Scientist: The target is the bromodomain of BAZ1A (UniProt Q9NRL2): GGVHELSAFEQLVVELVRHDDSWPFLKLVSKIQVPDYYDIIKKPIALNIIREKVNKCEYKLASEFIDDIELMFSNCFEYNPRNTSEAKAGTRLQAFFHIQAQKL

The starting antibody Fv, numbered sequentially along each chain (H: heavy, L: light, target residues unprefixed), is: VH: QVQLVESGGGVVQPGRSLRLSCAASGFTFSSYAMHWVRQAPGKGLEWVAVISYEGSDKYSVDSVKGRFTISRDNSKNTLFLQMNSLRAEDTAVYYCARIPYYSRGTYFDPWGQGTTVTVSS VL: QSVLTQPPSVSAAPGQKVTISCSGSSSNIGNEYVSWYQQLPGTAPKLLIYYNNKRPSGIPDRFSGSKSGTSTTLGITGLQTGDEADYYCATWDDSLSGYVFGGGTKLTVL

Modelled complex:
């Protein structure tokens, strides 16, 4: 959890946000758009929230940061059938994340 | 056969109220969020309101907020729109419509036939 | 003023092809699914295209959809007189927190 580790978390989140397949994950799912989302997804999370947690130094271990990112993808796959554009974007972004996370 | 049938439209003076109903059949009504969409004469379509499958979460466009209330009775497979303080600009055909339960909800299928509300003095 | 911009009308002869454009922004078409609706005179809208380019059961393959950037296009080949209708694009708009429709395009088959 030093300054270098927090900088690495920030850089990784920036790379995720810049990825073409980040669009389902940039911010929390709108309750207006998807009224039943929060009846199904109990621990919502999104890239903007993760980035804020990095900025506030809320991650004490790299595993905590990785767990939030993986929760984000798990929520996507739980709510969205595999043949949807959201699930396909999630699959591609998760693969990208796994490559980038090797640098931690 | 999946079907939505609206009723309750009519001609009313500004400031009055109407309650629209939408009877659903041919699908599990309680498993879907439901919507109202309206169409002013000679104009395009405008989304008005949504209600969650259990009825606890409700949202409407700013132009009707505080005046219109969407509700549902899942035991009767019926969707409602209570329209208070009606204005001339609310004159439209009102459609009820479904968005499928397991999608992020970017399309409406099916639509009802519509019920006409005319607000004029 | 519609958030999504469509031409007010298009026309073509029977058997020909027509395209109907729909332009939006990054707050809507750029990051959301698009759907298209056909509204025959005096009737309710009917779903024609969903998820940008998918057809529901019963819609013939001469109807097609595509999306590129912040724009979407409905294509109709083999035009029939029964295709005369108003056509609407629709999507979610994140900045307005609501569903938005294009202003509609009247298709005339001459």
């Amino acid at each position: 959890g030093g300054v270098h580790e927090l900088s690495a978390f920030e850089q990784l989140v920036v790379e995720l946000v810049r990825h073409d397949d980040s669009w389902p994950f940039l911010k929390l799912v709108s309750k207006i758009q998807v009224p039943d989302y929060y009846d199904i997804i109990k621990k919502p999370i999104a890239l903007n929230i993760i980035r804020e947690k990095v900025n506030k130094c809320e991650y004490k271990l790299a595993s905590e940061f990785i767990d939030d990112i993986e929760l984000m993808f798990s929520n996507c796959f739980e709510y969205n059938p595999r043949n949807t554009s959201e699930a396909k974007a999630g699959t591609r972004l998760q693969a990208f994340f796994h490559i980038q996370a090797q640098k931690l | 056969q999946v079907q939505l049938v609206e009723s309750g439209g009519g001609v009313v003076q500004p400031g009055r109220s109407l309650r629209l109903s939408c009877a659903a059949s041919g699908f599990t009504f309680s498993s879907y969020a439901m919507h109202w969409v309206r169409q002013a004469p000679g104009k395009g379509l405008e989304w008005v309101a949504v209600i969650s499958y259990e009825g606890s979460d409700k949202y409407s466009v700013d132009s009707v907020k505080g005046r219109f209330t969407i509700s549902r009775d899942n035991s009767k497979n019926t969707l409602f729109l209570q329209m208070n303080s009606l204005r001339a600009e609310d004159t439209a055909v009102y459609y009820c419509a479904r968005i499928p339960y397991y999608s992020r909800g970017t399309y409406f299928d099916p639509w009802g036939q519509g019920t006409t509300v005319t607000v004029s003095s | 003023q519609s958030v999504l911009t469509q031409p007010p009308s298009v026309s073509a002869a029977p058997g020909q092809k027509v395209t109907i454009s729909c332009s939006g922004s990054s707050s809507n078409i750029g990051n959301e699914y698009v759907s298209w609706y056909q509204q025959l005179p005096g009737t309710a809208p009917k779903l024609l295209i969903y998820y940008n380019n998918k057809r529901p059961s019963g819609i013939p393959d001469r109807f097609s959809g595509s999306k590129s950037g912040t724009s979407t296009t409905l294509g109709i080949t083999g035009l029939q007189t029964g295709d005369e209708a108003d056509y609407y694009c629709a999507t979610w708009d994140d900045s307005l927190s609501g569903y938005v429709f294009g202003g509609g395009t009247k298709l005339t088959v001459l």

Colleague: All structures and binding effects here are computed predictions, not experimental findings.

Scientist: The first design combines H:I99Q and L:Y51E, at two positions without steady target contact. Do you estimate that it strengthens, weakens or preserves binding?

Colleague: Weakens, by this estimate, so the starting design remains the incumbent. The variant cannot be placed reliably on the target, which leaves no contacts to explain the loss.

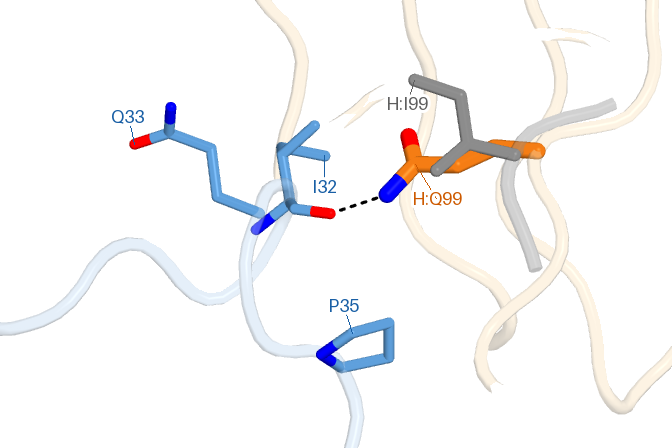
H:I99Q near target I32, Q33 and P35, with the old binder laid onto the new pose, the old side chain gray, the new one orange and target residues blue. In every panel, a dashed line is a polar contact in that particular model; some don't hold up in repeat predictions, and the text doesn't count them.

Scientist: Next, L:Y51E comes with H:Y102F in CDR-H3, where the tyrosine grazes Y79 and P81. Is this variant worse at binding than the incumbent?

Colleague: No, it's predicted to be better, and both mutations are kept. H:F102 packs against P81, L:E51 hydrogen-bonds to S85, and the H:R104 backbone gains a hydrogen bond to E86. A phenyl ring suits proline and a carboxylate suits serine's hydroxyl, so either mutation could contribute.

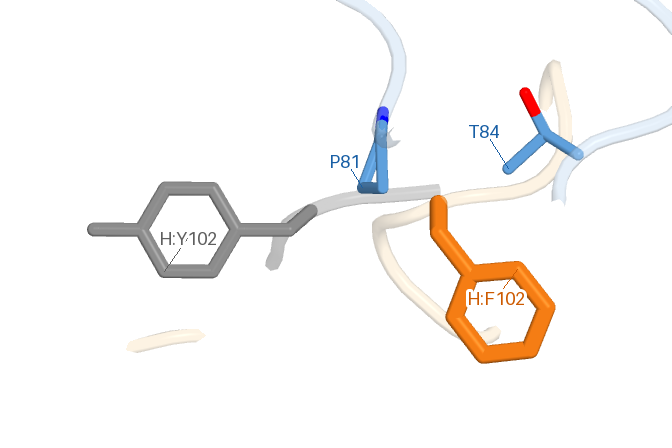
H:Y102F with target P81 and T84.

Scientist: Is binding gained or reduced with H:I99Y and H:F102Y? The isoleucine has no steady partner, while the phenylalanine rests on P81.

Colleague: Reduced, in the prediction, so the incumbent stays. H:Y99 hydrogen-bonds to the Q33 backbone and H:Y102 lies against Y79 and N80, but the backbone bond from H:R104 to E86 disappears. A bulky ring at H:99 may shift the loop, though the pair doesn't isolate that effect.

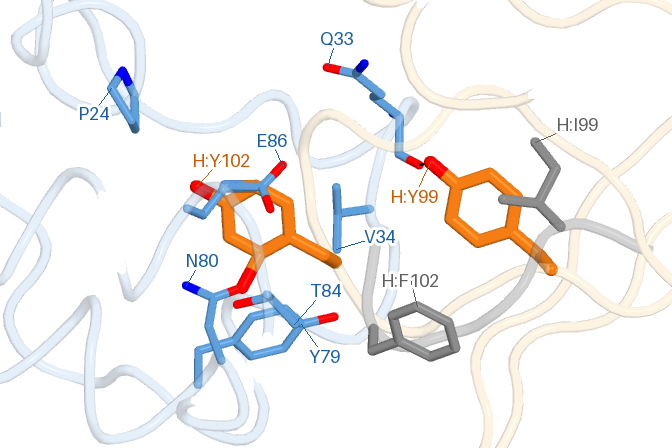
H:F102Y and H:I99Y with target Q33, Y79, N80 and E86.

Scientist: Would H:F102Y, again replacing the ring on P81, disrupt binding alongside H:S56K, at a CDR-H2 serine with no lasting contact?

Colleague: No, the pair enhances predicted binding and is carried forward. H:K56 forms a salt bridge with D39, while H:Y102 only brushes V34 and Y79. In the starting design, D39 faces the acidic H:E54 and H:D57, so a nearby positive charge plausibly eases that repulsion.

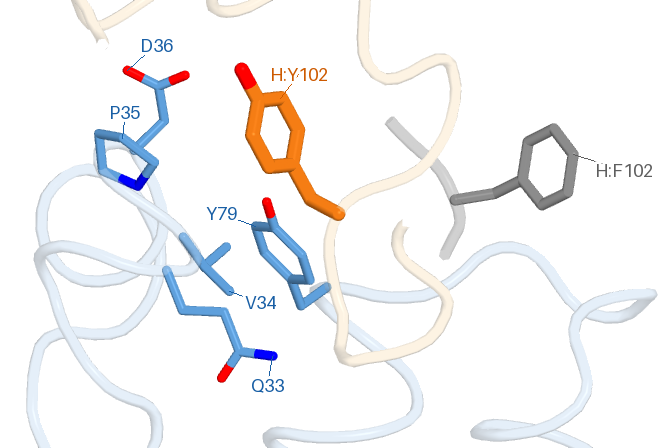
H:F102Y with target Q33, V34, P35, D36 and Y79, the old binder laid onto the new pose.

Scientist: Now take H:S31R, H:I99K, L:Y33F, L:S97D and L:G98A together. L:Y33 sits against W23, L:S97 grazes I32, and the others have no steady contact. Does the binder bind better?

Colleague: Yes, better as modelled, and all five join the incumbent. L:F33 packs against W23 and S85, and L:D97 hydrogen-bonds to S30 while leaning on I32. H:K99 just reaches Q33; H:R31 and L:A98 find no partner. The H:Y101 backbone also gains a bond to Y79. The light-chain contacts offer a plausible explanation, but no single mutation can take the credit.

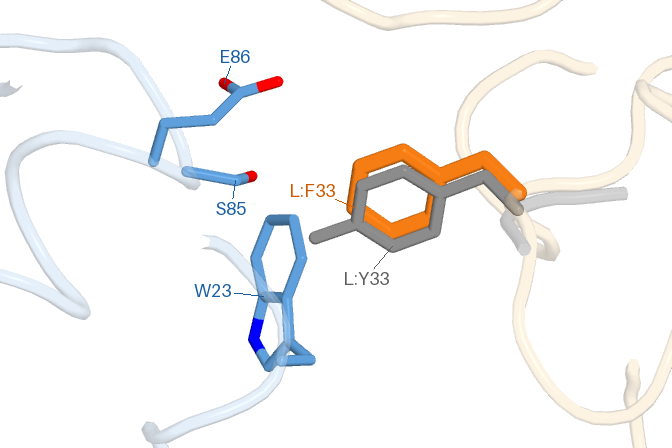
L:Y33F with target W23, S85 and E86.

Scientist: H:Y101 packs against I40 besides making that backbone bond, and H:G105 skims E86. Could you say whether H:Y101S with H:G105A is favourable?

Colleague: Neutral, by prediction, so the incumbent stands. H:S101 only brushes Y79 and P81, and H:A105 brushes Q33 and E86. H:Y53 gains a hydrogen bond to Y79 while L:E32 loses one to Q33, so gains and losses may cancel.

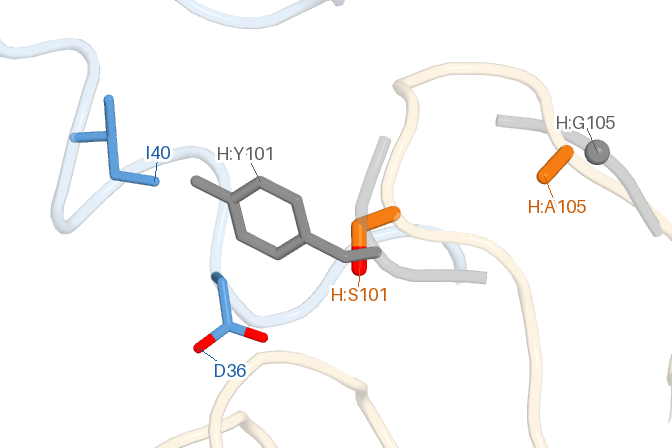
H:Y101S and H:G105A with target D36 and I40.

Scientist: H:Y102 now lies against P81 and T84. What is your estimate for H:Y102H: does it strengthen, weaken or preserve binding?

Colleague: Preserves it, by this estimate, and the tyrosine stays. Histidine packs against T84 and E86 and hydrogen-bonds to the latter, but bonds to Y79 and Q33 are lost elsewhere. The smaller polar ring seems to trade contacts without a net benefit.

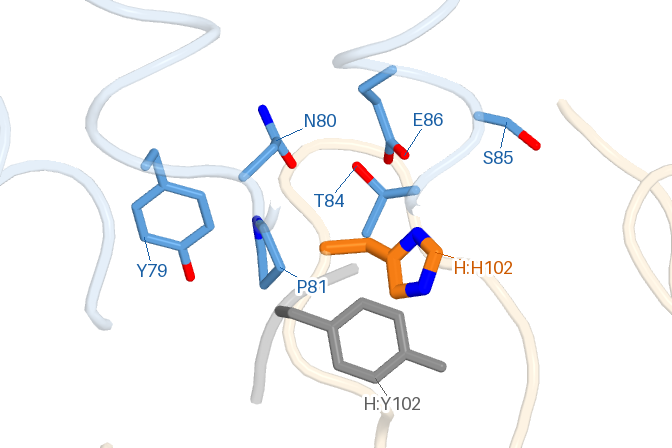
H:Y102H with target P81, T84 and E86.

Scientist: H:R31S, H:K56S and H:P110Y all replace residues without steady target contact in the incumbent's current pose. Is that variant worse at binding?

Colleague: Yes, it's predicted to be worse and is dropped. H:S56 grazes D39, and the other two still make no steady contact. Elsewhere, contacts with P35, Y79 and T84 are lost. Removing positive charge near D39 could matter, as could replacing a proline that may shape CDR-H3.

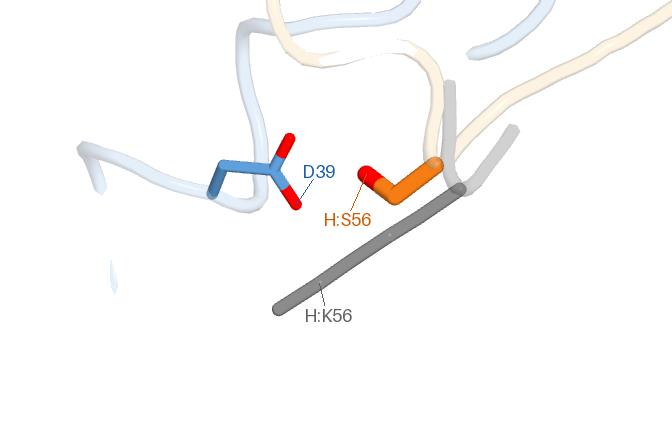
H:K56S with target D39.

Scientist: H:S103 skims E86, while H:R104 hydrogen-bonds to the P24 backbone and meets E86 through packing and a backbone bond. Is binding gained or reduced with H:S103R and H:R104S?

Colleague: Neither; computed binding is about unchanged, and the swap isn't kept. H:R103 bonds to the W23 backbone and packs against W23 and Q33, and both new residues hydrogen-bond to E86. Arginine can apparently reach this stretch of target backbone from either position.

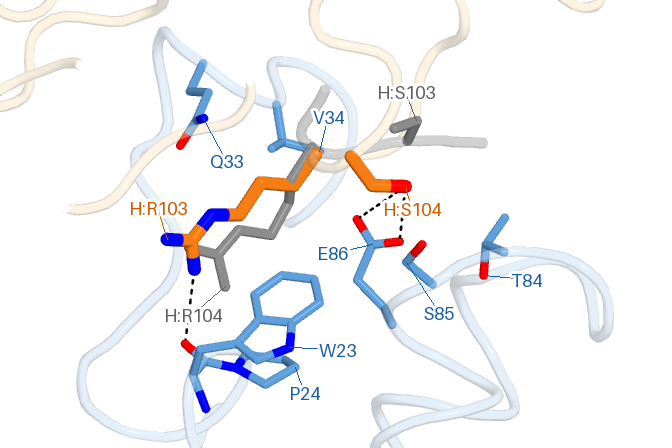
H:S103R and H:R104S with target W23, P24, Q33 and E86.

Scientist: Would H:R31S with L:S35A disrupt binding? Neither old residue has a steady target partner.

Colleague: No, predicted binding looks undisturbed, and the incumbent stays. Neither replacement engages the target. This hints that the earlier loss involving H:R31S owes more to H:K56S or H:P110Y.

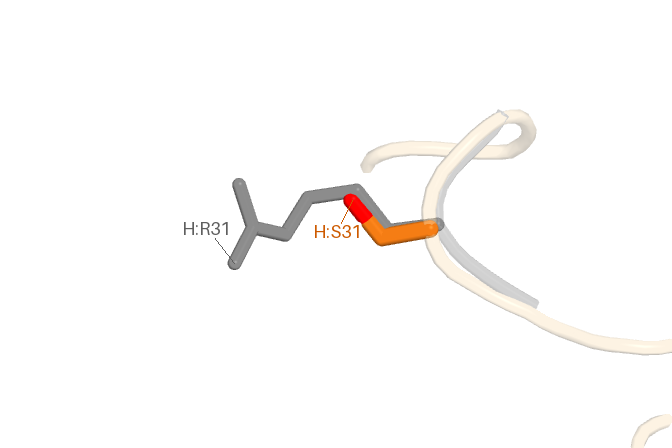
H:R31S, with no target residue close enough to be drawn.

Scientist: Does the binder bind better with H:Y101S alone, replacing the tyrosine that rests on I40 and bonds to Y79 through its backbone?

Colleague: Yes, slightly better in the prediction, making this the incumbent. Serine only grazes Y79, but H:A33 now packs against P35. Removing the large ring may let the neighbouring loop settle. The same contact appears in the neutral design with H:G105A, so any benefit is probably small.

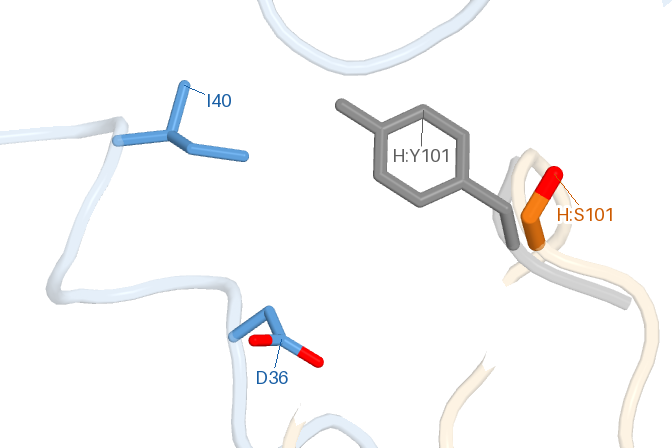
H:Y101S with target D36 and I40.

Scientist: In CDR-L3, L:D94 lies against K27 and forms a salt bridge with it. Is L:D94W a favourable change?

Colleague: Neutral, as modelled, so the aspartate remains. Tryptophan packs against K27 and S30, while the bridge from H:K56 to D39 also goes. The broad ring's surface contact may make up for the lost charge pairing.

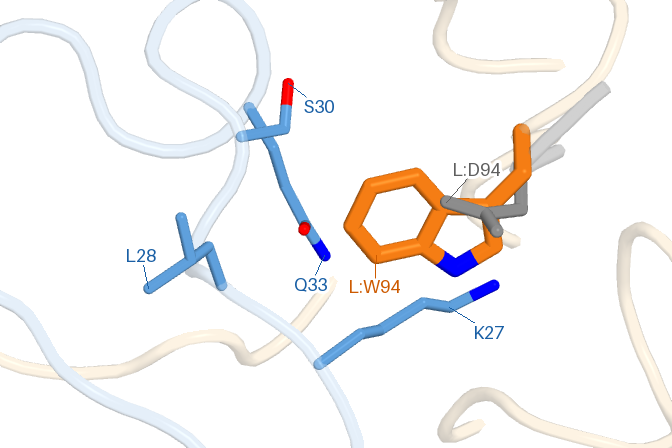
L:D94W with target K27, L28, S30 and Q33.

Scientist: H:E54 only brushes D36, as H:G105 does E86. Would you expect H:E54S with H:G105A to strengthen, weaken or preserve binding?

Colleague: Preserve it, by this estimate, and neither is kept. H:S54 lightly touches D36 and D39, and H:A105 skims Q33 and E86. Removing an acid near two target aspartates might help, but losing the H:K56 salt bridge may offset that.

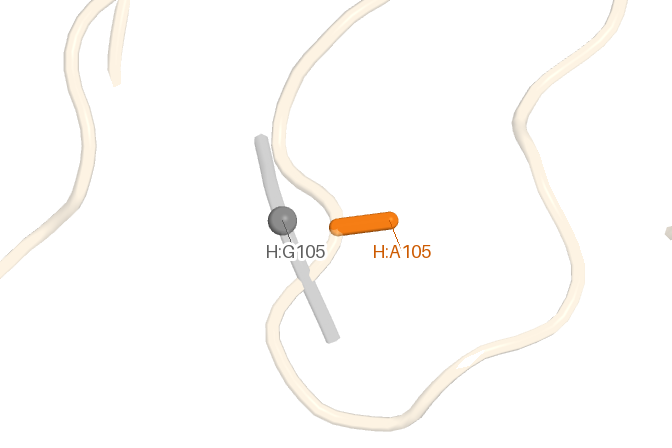
H:G105A, with no target residue near enough to be shown.

Scientist: In CDR-L1, L:E32 hydrogen-bonds to Q33. Is the L:E32H variant worse at binding than the incumbent?

Colleague: No, they're predicted to be comparable, and the incumbent holds. Histidine scarcely reaches Q33, and the H:K56 bridge to D39 drops out. The glutamate's hydrogen bond therefore seems dispensable.

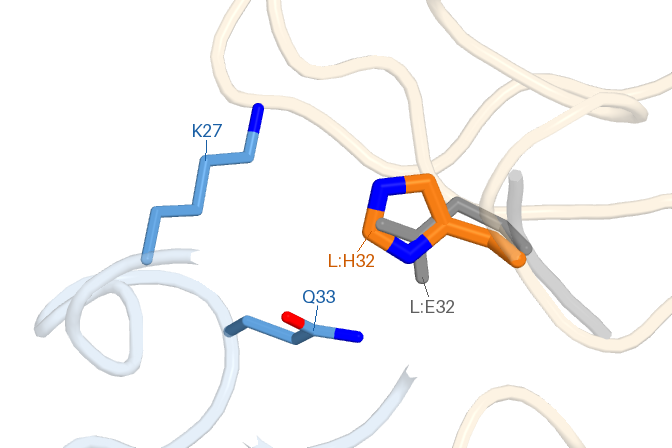
L:E32H with target K27 and Q33.

Scientist: Is binding gained or reduced when L:E32H, replacing that same partner of Q33, comes with H:Y107H, at a CDR-H3 position without steady target contact?

Colleague: Gained, by prediction, and both are carried forward. L:H32 again just brushes Q33, and H:H107 has no steady partner. Since L:E32H alone is neutral, the comparison points to H:Y107H, by itself or in combination. The target contacts don't explain why.

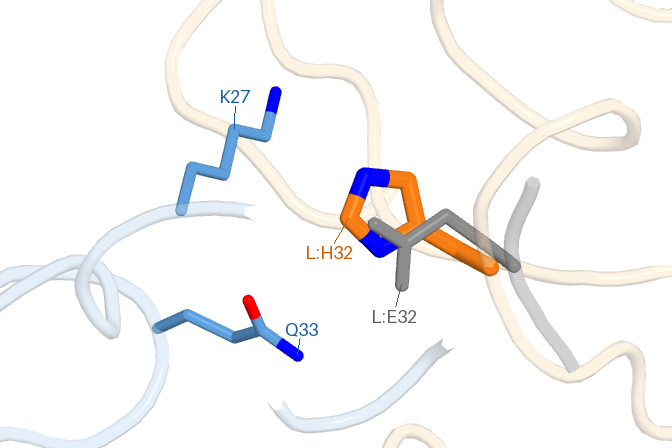
L:E32H beside target K27 and Q33.

Scientist: H:Y53 packs against D36 and bonds to it through its backbone, and the H:G105 backbone now bonds to Q33. Would H:Y53N with H:G105N disrupt binding?

Colleague: Yes, predicted binding suffers, so neither is adopted. H:N53 still touches D36 but lacks the backbone bond, H:N105 keeps the bond to Q33, and H:Y102 comes off P81. Losing the aromatic ring or crowding the glycine's place in the loop could each be responsible.

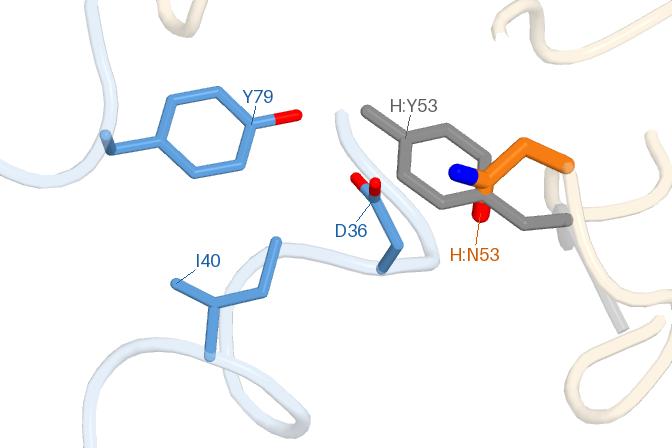
H:Y53N with target D36, I40 and Y79.

Scientist: Which design is best overall?

Colleague: The incumbent that adds H:Y107H and L:E32H. It also carries H:S31R, H:S56K, H:I99K, H:Y101S, L:Y33F, L:Y51E, L:S97D and L:G98A. It is predicted to bind far better than the start, with a confidently modelled interface.

Its sequence is: VH: QVQLVESGGGVVQPGRSLRLSCAASGFTFSRYAMHWVRQAPGKGLEWVAVISYEGKDKYSVDSVKGRFTISRDNSKNTLFLQMNSLRAEDTAVYYCARKPSYSRGTHFDPWGQGTTVTVSS VL: QSVLTQPPSVSAAPGQKVTISCSGSSSNIGNHFVSWYQQLPGTAPKLLIYENNKRPSGIPDRFSGSKSGTSTTLGITGLQTGDEADYYCATWDDSLDAYVFGGGTKLTVL

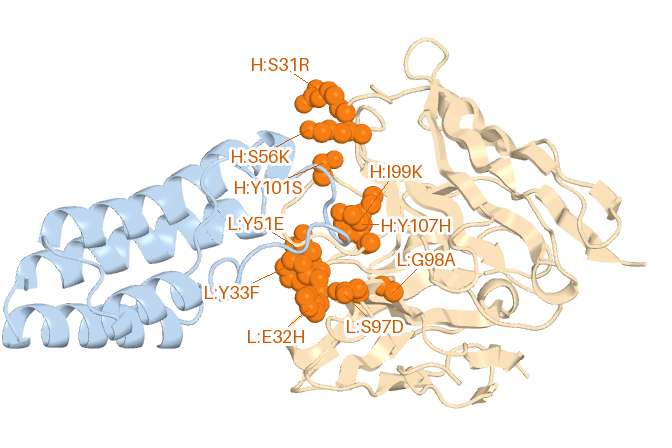
The whole final complex, with the target pale blue, the binder pale orange and side chains that differ from the start as orange spheres.

Scientist: What does this target want from a binder?

Colleague: The predictions favour a binder that grips the target's loops, with CDR-H3 central. H:R104 lies against W23, P24, V29 and E86 and hydrogen-bonds to the backbones of P24 and K27, though an arginine at H:103 serves comparably in an earlier design. The small, polar H:S103 bonds to N80, a ring at H:102 covers P81 and T84, and the H:G105 backbone holds Q33. Serine has a slight edge over tyrosine at H:101, and histidine is favoured at H:107 alongside L:H32, for unclear reasons.

Around P35, they favour close packing from H:A33, H:V50, H:S52 and H:Y59, with H:Y53 on D36. Opposite charges flank that patch: H:K56 meets D39, though not in every pose, and H:D57 meets K31. The light chain supplies aromatics, with L:F33 on W23, L:W92 across S30, I32 and Q33, and L:Y99 on Q33. Polar L:E51 and L:K54 bond to S85, while K27 accepts either aspartate or tryptophan at L:94.

The predictions disfavour the designs with glutamine or tyrosine at H:99, asparagines at H:53 and H:105, or the joint loss of H:K56 and H:P110. Each of those designs carries several mutations, so the warnings apply to the combinations.